# Side-chain substitutions in a nanobody against a Pirellulaceae protein

A methionine stood out at the binding site, a large hydrophobic side chain set between a glycine and an aspartate in a glycine-rich loop. It belonged to the target, a carboxypeptidase regulatory-like domain-containing protein from Pirellulaceae. All structures and outcomes here were computed rather than measured, so each statement about binding is a prediction drawn from a modeled interface.

Target sequence, possibly one domain of the protein: MLPRIWLILLVASSAISLGCTQENSEPTRVDVSGEVMIDGKPLPKGFIYFKTIAEGVIDSTEIVDGKYAGQVEPGSRRVEIVAYRPVSGGTPGMDASEENYIPTKYNLESELTADVLTTGPNTFQFEVTSK

Starting nanobody (VHH) sequence: EVQLVESGGGLVQPGGSLTLSCAASGSTFSMYTMAWYRQAPGKKRELVAGIGPYGRTSYMDSVKGRFTISRDNAKNSVYLQMNSLRAEDTAVYYCAALYYSDRVNTDDWDYWGQGTLVTVSS

Folding the sequences together gives this model.
């Protein structure tokens, strides 16, 4: 499918070039790392997403003991943070289900961002609250 | 504001398979938790499976391993693949949606479809 034609790149840089299965250079991913705190304490387990919504690009990595490290595409990225816990008093006859206990202002409604640089270092800290 | 339309129901032999589809209207489908419910004649409506906006799933114990819920946000659709069907799976199946929630185990749903009938004849 199209639209890579662009690539273009214009960039005007005088280099350049387009398509499937294509001369495409693979997207560069760079290291990111950091910490996520919830209510002043390390988030024990969760996931952090780096998204470029206009391009449909989604990178993610796990948060363990408040720390994450992964590789993401550079750029101005929307950050979304989620963490799940078992549902207490869940519906009888259902498997043990989980709920996201991170407020929607840090995920579905997130305004968190990270400006990921091609040359690093890329270390980002986030503080969320449970309420 | 959101309309949910189920399809794919029908008559199937025990051990057979069906895929149910639920198409949603609206531009914010990716923010919804989606679920399938079913109701057999004379019985309470029951939650069969749910899927959250980040892909977490939950299943009724009796269907786990036989049914798979999935979603395609580009098509504003949620699916229920039903394999190894049994007579007890005979019911009207309903699609449900809950806005701005990442919790699949709830009885609070904003929108419901009209239902599609699945009959498993023994």
């Amino acid at each position: 499918m199209l639209p890579r034609i662009w690539l273009i790149l214009l960039v005007a840089s005088s280099a350049i070039s387009l398509g499937c299965t294509q001369e495409n250079s693979e997207p560069t991913r760079v290291d990111v790392s950091g910490e996520v705190m919830i209510d002043g304490k390390p988030l024990p387990k969760g996931f952090i997403y780096f998204k470029t919504i206009a391009e449909g690009v989604i990178d993610s990595t796990e948060i363990v003991d408040g720390k994450y490290a992964g590789q993401v595409e550079p750029g101005s990225r929307r950050v979304e943070i989620v963490a799940y816990r078992p549902v207490s008093g869940g519906t009888p006859g259902m498997d043990a289900s989980e709920e996201n206990y991170i407020p929607t202002k840090y995920n579905l409604e997130s305004e968190l961002t990270a400006d990921v640089l091609t040359t690093g270092p890329n270390t980002f800290q986030f503080e969320v609250t449970s309420k | 504001e959101v309309q949910l339309v189920e399809s794919g129901g029908g008559l199937v032999q025990p051990g057979g398979s069906l895929t149910l589809s639920c198409a949603a209207s609206g531009s914010t489908f990716s923010m919804y938790t989606m679920a399938w419910y079913r109701q057999a004649p004379g019985k309470k409506r029951e939650l069969v499976a749910g899927i959250g906006p980040y892909g977490r799933t939950s299943y009724m114990d009796s269907v786990k391993g036989r049914f798979t819920i999935s979603r395609d946000n580009a098509k504003n659709s949620v699916y229920l693949q039903m394999n190894s069907l049994r007579a007890e799976d005979t019911a009207v199946y309903y699609c449900a949606a809950l806005y701005y929630s990442d919790r699949v185990n709830t009885d609070d749903w904003d929108y419901w479809g009209q239902g599609t009938l699945v009959t498993v004849s023994s």

In the starting model, that methionine, target M94, lay against binder framework residues L47 and D61, while target D95 met binder S58, Y59, D61 and K64. The nanobody's CDR2 and CDR3 loops reached across the target's strands and on to its loop residues L108 and E109. Residues are numbered sequentially along each chain, without an antibody numbering scheme.

Each variant was made from the best design so far, called the current lead, and compared with it.

## CDR2 and CDR3 on the target's strands

Y54P replaced a CDR2 tyrosine that rested against target Y49, V82, N107 and L108 and formed a hydrogen bond with target E80. Predicted binding was greatly reduced, and the starting design remained the current lead. The variant could not be placed reliably on the target. Proline lacks both the aromatic ring and the hydroxyl of tyrosine, and their loss probably left this patch without a suitable partner.

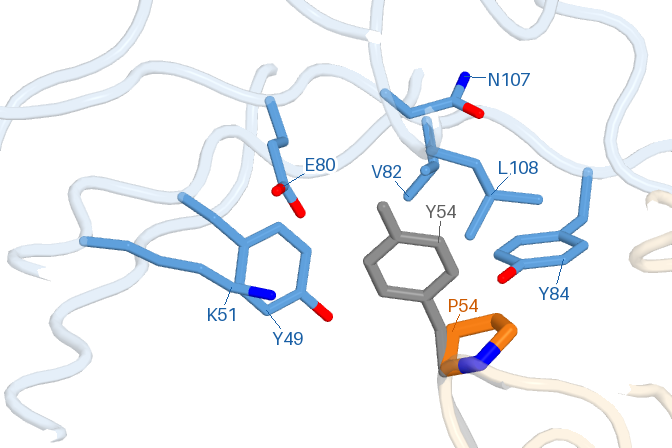
Y54P is laid onto the earlier design's pose, with the old side chain gray, the new one orange, and target residues including Y49, E80, V82 and L108 blue. These views use one predicted model apiece and draw its polar contacts as dashes; a bond that most other predictions lack is treated as absent in the text.

In CDR3, D102V changed an aspartate that lay against target Y84 and N100 and hydrogen-bonded to both, with its backbone also paired to that of N100. The substitution was predicted to weaken binding and was not kept. Valine retained only the packing against target N100. Hydrogen bonds appeared elsewhere, from binder Y54, Y100 and D107 to target L108, E109 and T91 respectively, but apparently did not make up for the aspartate's polar contacts.

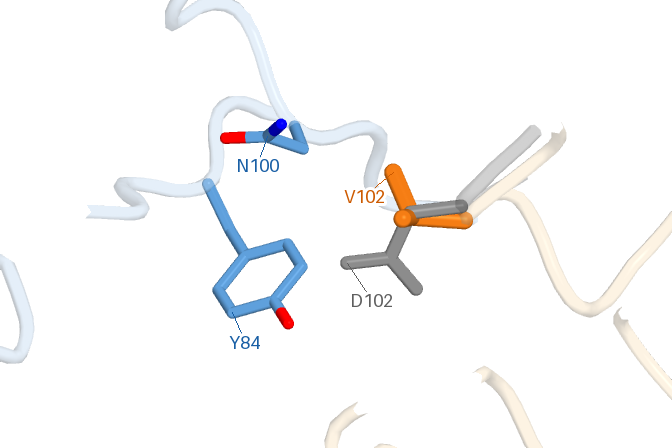
Binder D102V is shown beside target Y84 and N100.

Binder R56, in CDR2, leaned on target Y84 and formed a salt bridge with target E98. With R56W, predicted binding fell steeply, and the arginine was retained. No dependable model of the complex emerged. Tryptophan removed the positive charge, and its broad, rigid ring may also have been hard to fit where a flexible chain had lain.

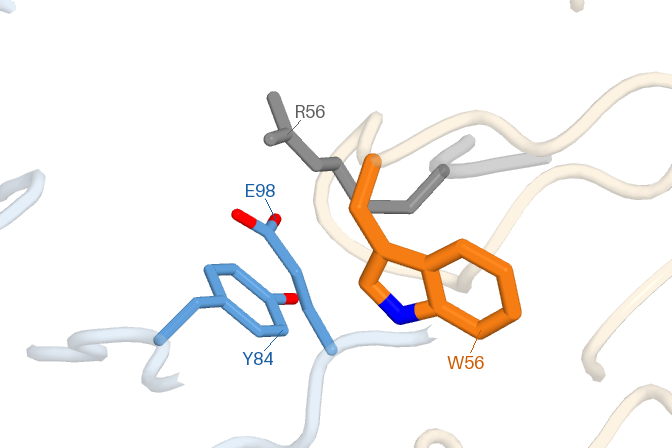
Target Y84 and E98 appear around the R56W substitution.

## CDR1 and CDR3 near target L108 and E99

M31L exchanged a CDR1 methionine that only grazed target L108 for a branched hydrophobic residue. Predicted binding was improved, and this variant became the current lead. Leucine made the same marginal contact, so the contacts did not explain the gain.

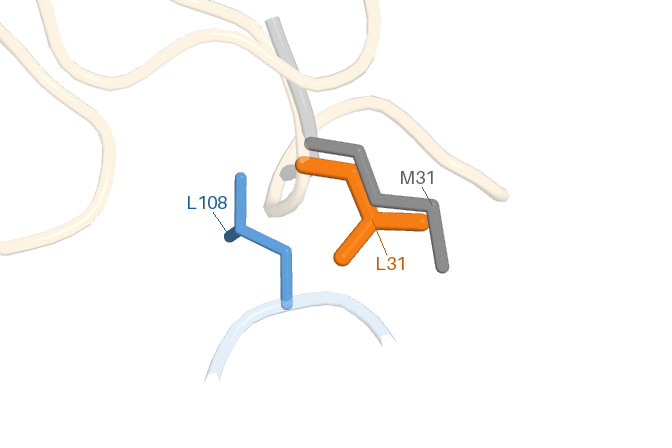
Binder M31L is shown with target L108.

R103L altered a CDR3 arginine that lay against target E99, although the salt bridge seen between them at the start was absent from the current lead's model. The substitution was predicted to weaken binding and was set aside. Leucine still touched target E99. One possible reason for the loss is that a purely nonpolar side chain shielded the carboxylate from water while offering it no polar partner.

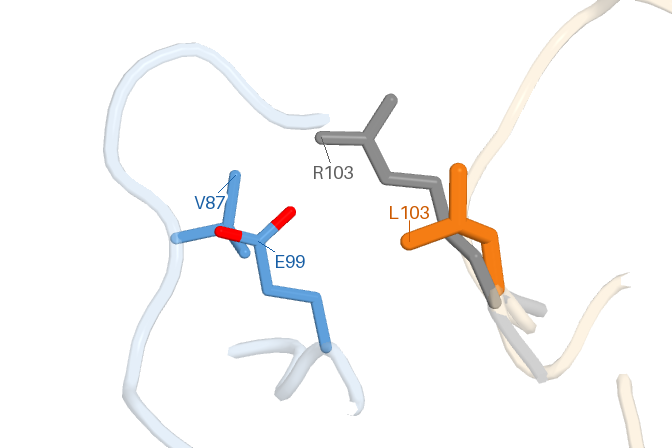
The R103L substitution is drawn near target V87 and E99.

## Around target E80, Y84 and L108

Y54M put a flexible, sulfur-containing chain in place of the CDR2 ring that contacted target Y49, V82, N107 and L108 and bonded to target E80. Predicted binding was sharply reduced, leaving the current lead in place. The variant had no trustworthy bound arrangement. Hydrophobic character alone seemed insufficient here, since methionine supplies neither a flat aromatic face nor a hydrogen-bond donor for the glutamate.

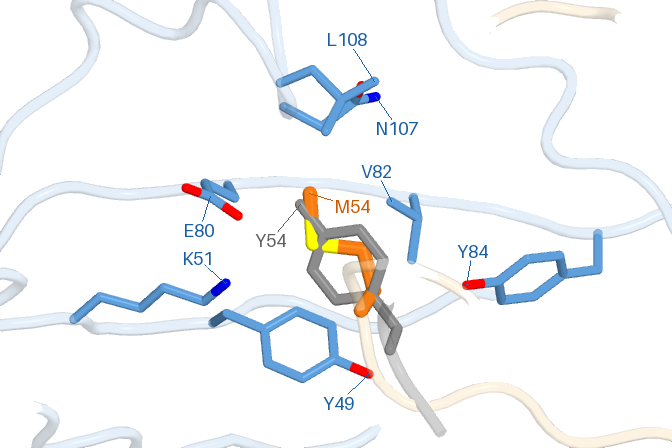
Binder Y54M is shown among target Y49, E80, V82, N107 and L108.

D102K reversed the charge of the CDR3 aspartate that hydrogen-bonded to target Y84 and N100. This was predicted to weaken binding severely, and the aspartate stayed. The position of the variant on the target was uncertain. A lysine side chain is longer and donates hydrogen bonds where aspartate accepts them, so it probably matched neither the spacing nor the chemistry of these partners.

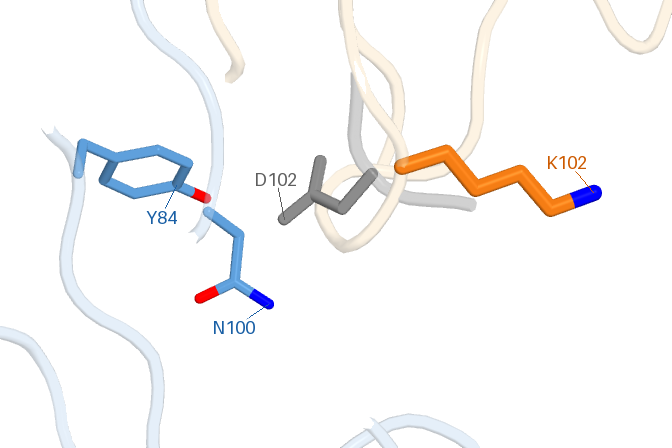
Target Y84 and N100 are drawn beside binder D102K.

L31T placed a small polar residue in CDR1, where leucine had just brushed target L108. The change was predicted to strengthen binding, and T31 was carried forward in the current lead. Threonine also had only a glancing contact with target L108. An effect on the shape or solvation of the loop is conceivable, but the contacts offered no explanation.

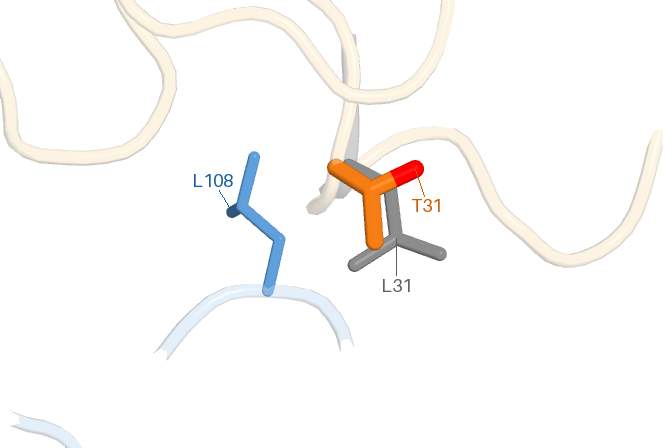
The L31T substitution appears with target L108.

## CDR3 along target E99 and N100

D102P introduced proline where the binder's aspartate bonded to target Y84 and N100 and paired with the main chain of N100. Predicted binding dropped far below that of the current lead, and the variant was discarded. It gave no reliable complex to inspect. Proline has neither a carboxylate nor a backbone NH, and it restricts the chain's geometry, so it may have disrupted side-chain and backbone bonding together.

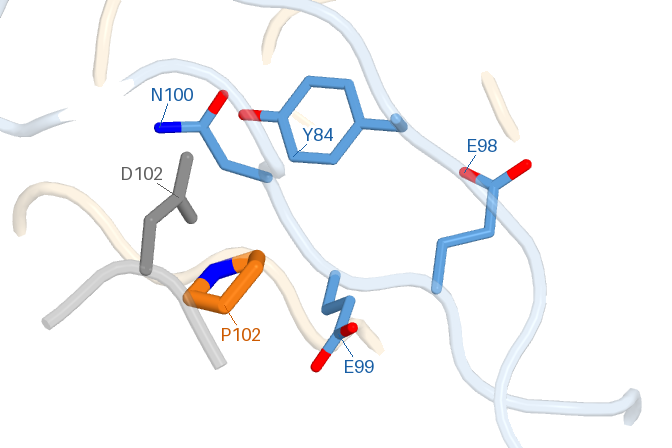
Binder D102P is shown with target Y84, E98, E99 and N100.

At the neighboring position, R103N shortened and neutralized an arginine that, in the current lead, both touched target E99 and formed a salt bridge with it. Predicted binding was essentially unchanged, and the lead kept R103. Asparagine had no consistent contact with the target, and binder N105 lost its hydrogen bond to target T91. The salt bridge therefore seemed to contribute little on balance. By inference, the earlier penalty for R103L came more from introducing leucine than from removing arginine.

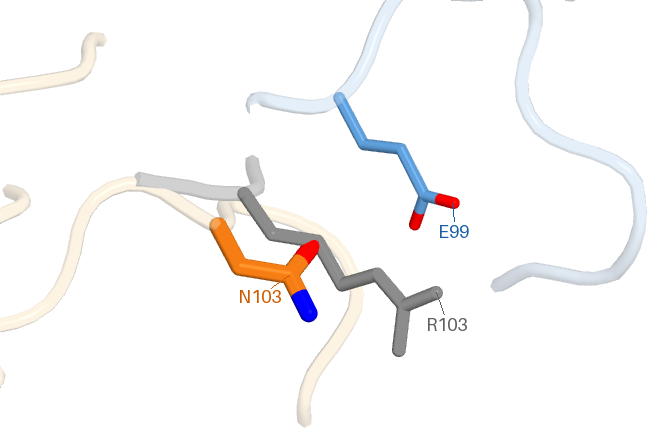
The R103N substitution is drawn with target E99.

## CDR2 against target Y49 and Y84

R56V substituted a short, branched side chain for the CDR2 arginine that lay on target Y84 and paired with the charge of target E98. Predicted binding was reduced, so the current lead stood. Valine preserved the contact with target Y84 but offered nothing to E98. This suggested that packing on the tyrosine accounted for only part of the arginine's contribution.

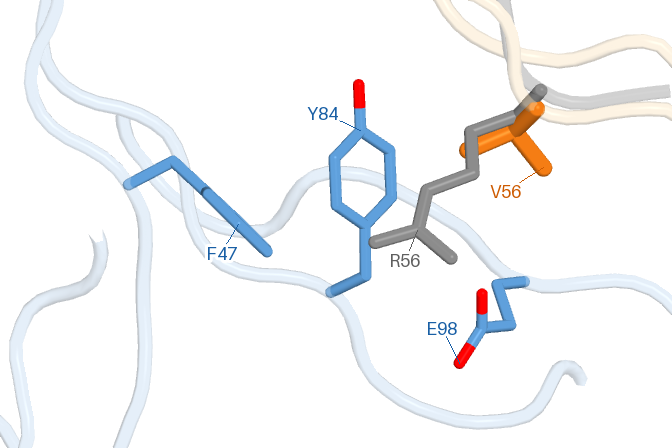
Binder R56V is shown near target F47, Y84 and E98.

Y54V brought the same small residue to the position where the binder's tyrosine met target Y49, V82, N107 and L108 and hydrogen-bonded to target E80. It was predicted to weaken binding greatly and was not adopted. Modeling yielded no convincing placement. Valine was probably too short to span the patch, and its side chain could not bond to the glutamate. Because proline, methionine and valine each removed the ring and the hydroxyl together, these variants did not separate the two contributions.

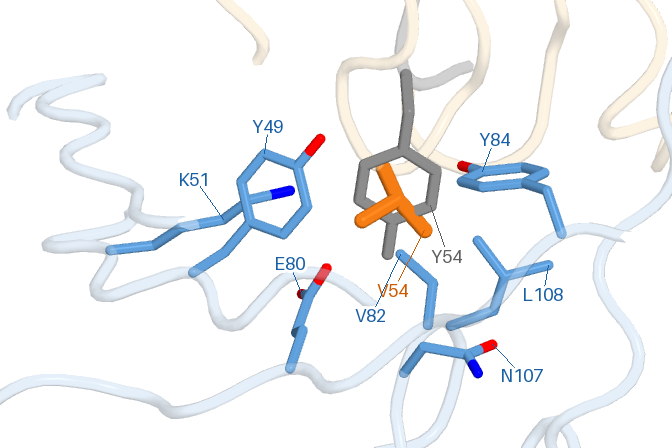
Target Y49, E80, V82, N107 and L108 are drawn around binder Y54V.

R56H set an imidazole ring where the binder's arginine had engaged target Y84 and E98. The result was weaker predicted binding, and R56 was again retained. Histidine lay against target Y84 and formed a hydrogen bond to the backbone of target E98, but the salt bridge was gone. Being shorter and mostly uncharged at neutral pH, it was probably a poor substitute opposite the carboxylate.

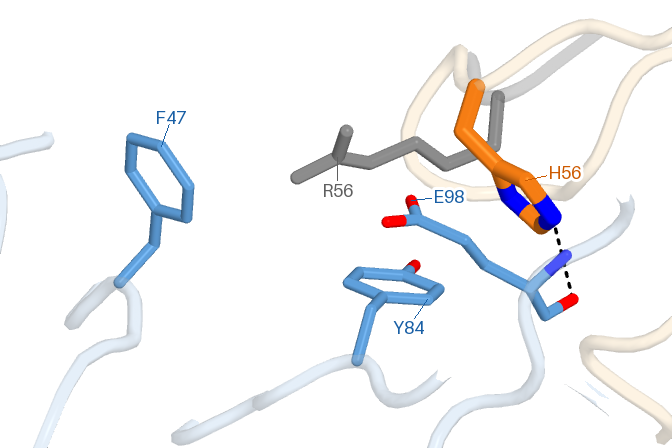
The R56H substitution appears with target F47, Y84 and E98.

## CDR3 and the target's loops

N105Q added a methylene group to a CDR3 asparagine that hydrogen-bonded to target T91. Predicted binding stayed about the same, and the substitution was not carried forward. Glutamine bonded to the backbone of target T91 and D95 and rested against target T91, M94 and S97. Meanwhile, binder D102 lost its backbone pairing with target N100. The gains and the loss may have offset each other, which illustrates why a residue's own contacts are an incomplete guide to its value.

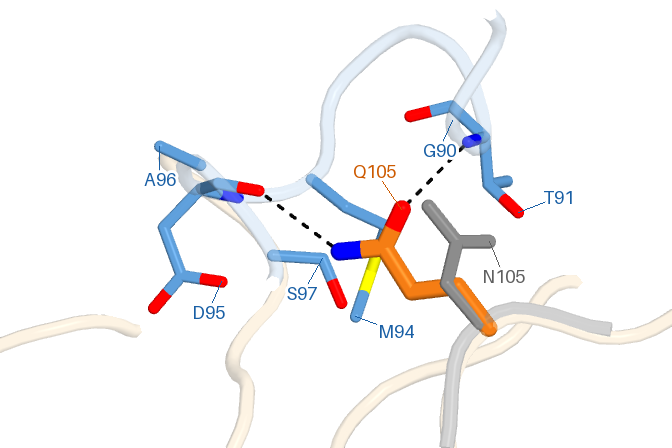
Binder N105Q is shown beside the target loop containing T91, M94, D95 and S97.

Y100L replaced a CDR3 tyrosine of the binder that rested on target E109. Predicted binding was improved, and the variant became the current lead, carrying L100 along with T31. Leucine maintained the contact with target E109, so an aromatic ring was not required for it. The smaller side chain may have fitted more easily, although the contacts alone did not account for the gain.

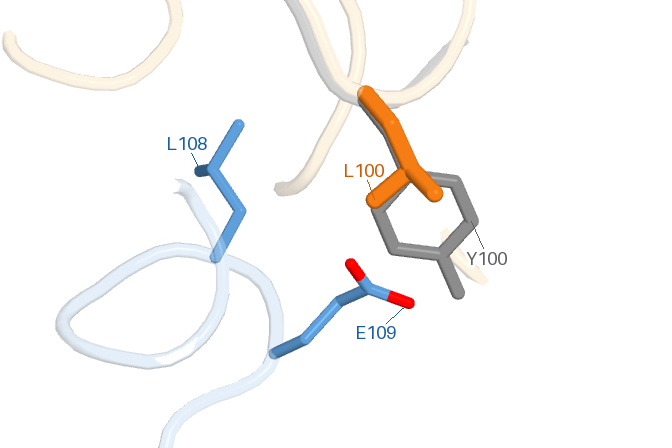
Binder Y100L is drawn with target L108 and E109.

Y99R introduced a positive charge at the adjacent CDR3 position, where the binder's tyrosine had no persistent contact with the target. Predicted binding was effectively unchanged, and the current lead retained Y99. Arginine likewise found no steady partner, which probably explains why so large a chemical change mattered so little, despite the acidic residues of the site.

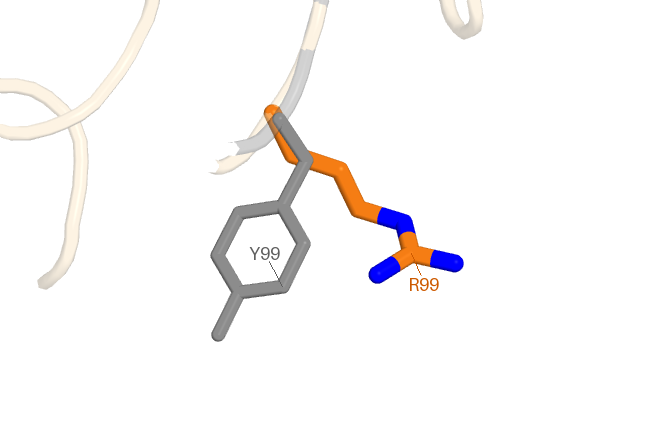
The Y99R substitution is shown with no target residue close enough to be drawn.

## The interface as a whole

The best design of the series differed from the start by M31T + Y100L. Its predicted binding was greatly improved over that of the starting nanobody, and its interface was modeled with confidence.

Final nanobody sequence: EVQLVESGGGLVQPGGSLTLSCAASGSTFSTYTMAWYRQAPGKKRELVAGIGPYGRTSYMDSVKGRFTISRDNAKNSVYLQMNSLRAEDTAVYYCAALYLSDRVNTDDWDYWGQGTLVTVSS

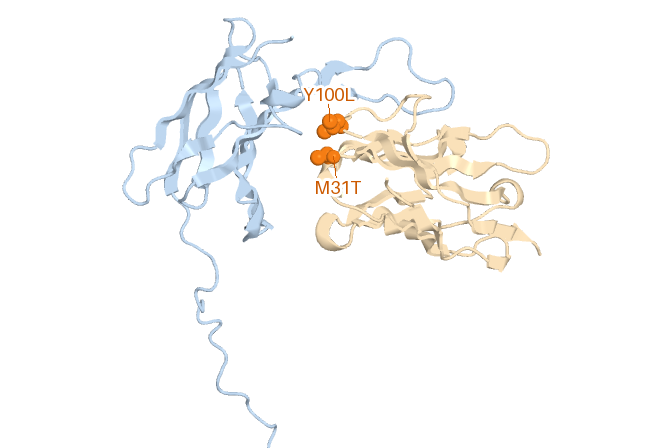
The whole final complex is shown with the target pale blue, the binder pale orange, and the side chains that differ from the start as orange spheres.

The predictions favored an interface carried by binder Y54, R56 and D102. At position 54, they favored a tyrosine that covered target Y49, V82, N107 and L108 while bonding to target E80. At position 56, they favored a long, positive side chain that lay on target Y84 and reached target E98. At position 102, they favored a short hydrogen-bond acceptor for target Y84 and N100, on a backbone able to pair with the target's own. Binder L47, S58, Y59, D61 and K64 held the target loop around M94 and D95, and binder P53 touched target L108, but none of these positions was varied.

At the margins of the binder, the predictions preferred threonine to leucine and leucine to methionine at position 31, and leucine to tyrosine at position 100. They tolerated arginine at 99, asparagine at 103 and glutamine at 105 without a clear benefit. They argued against leucine at 103, valine or histidine at 56, and valine at 102. The choices most to be avoided, judging by predicted binding, were proline, methionine or valine at 54, tryptophan at 56, and lysine or proline at 102.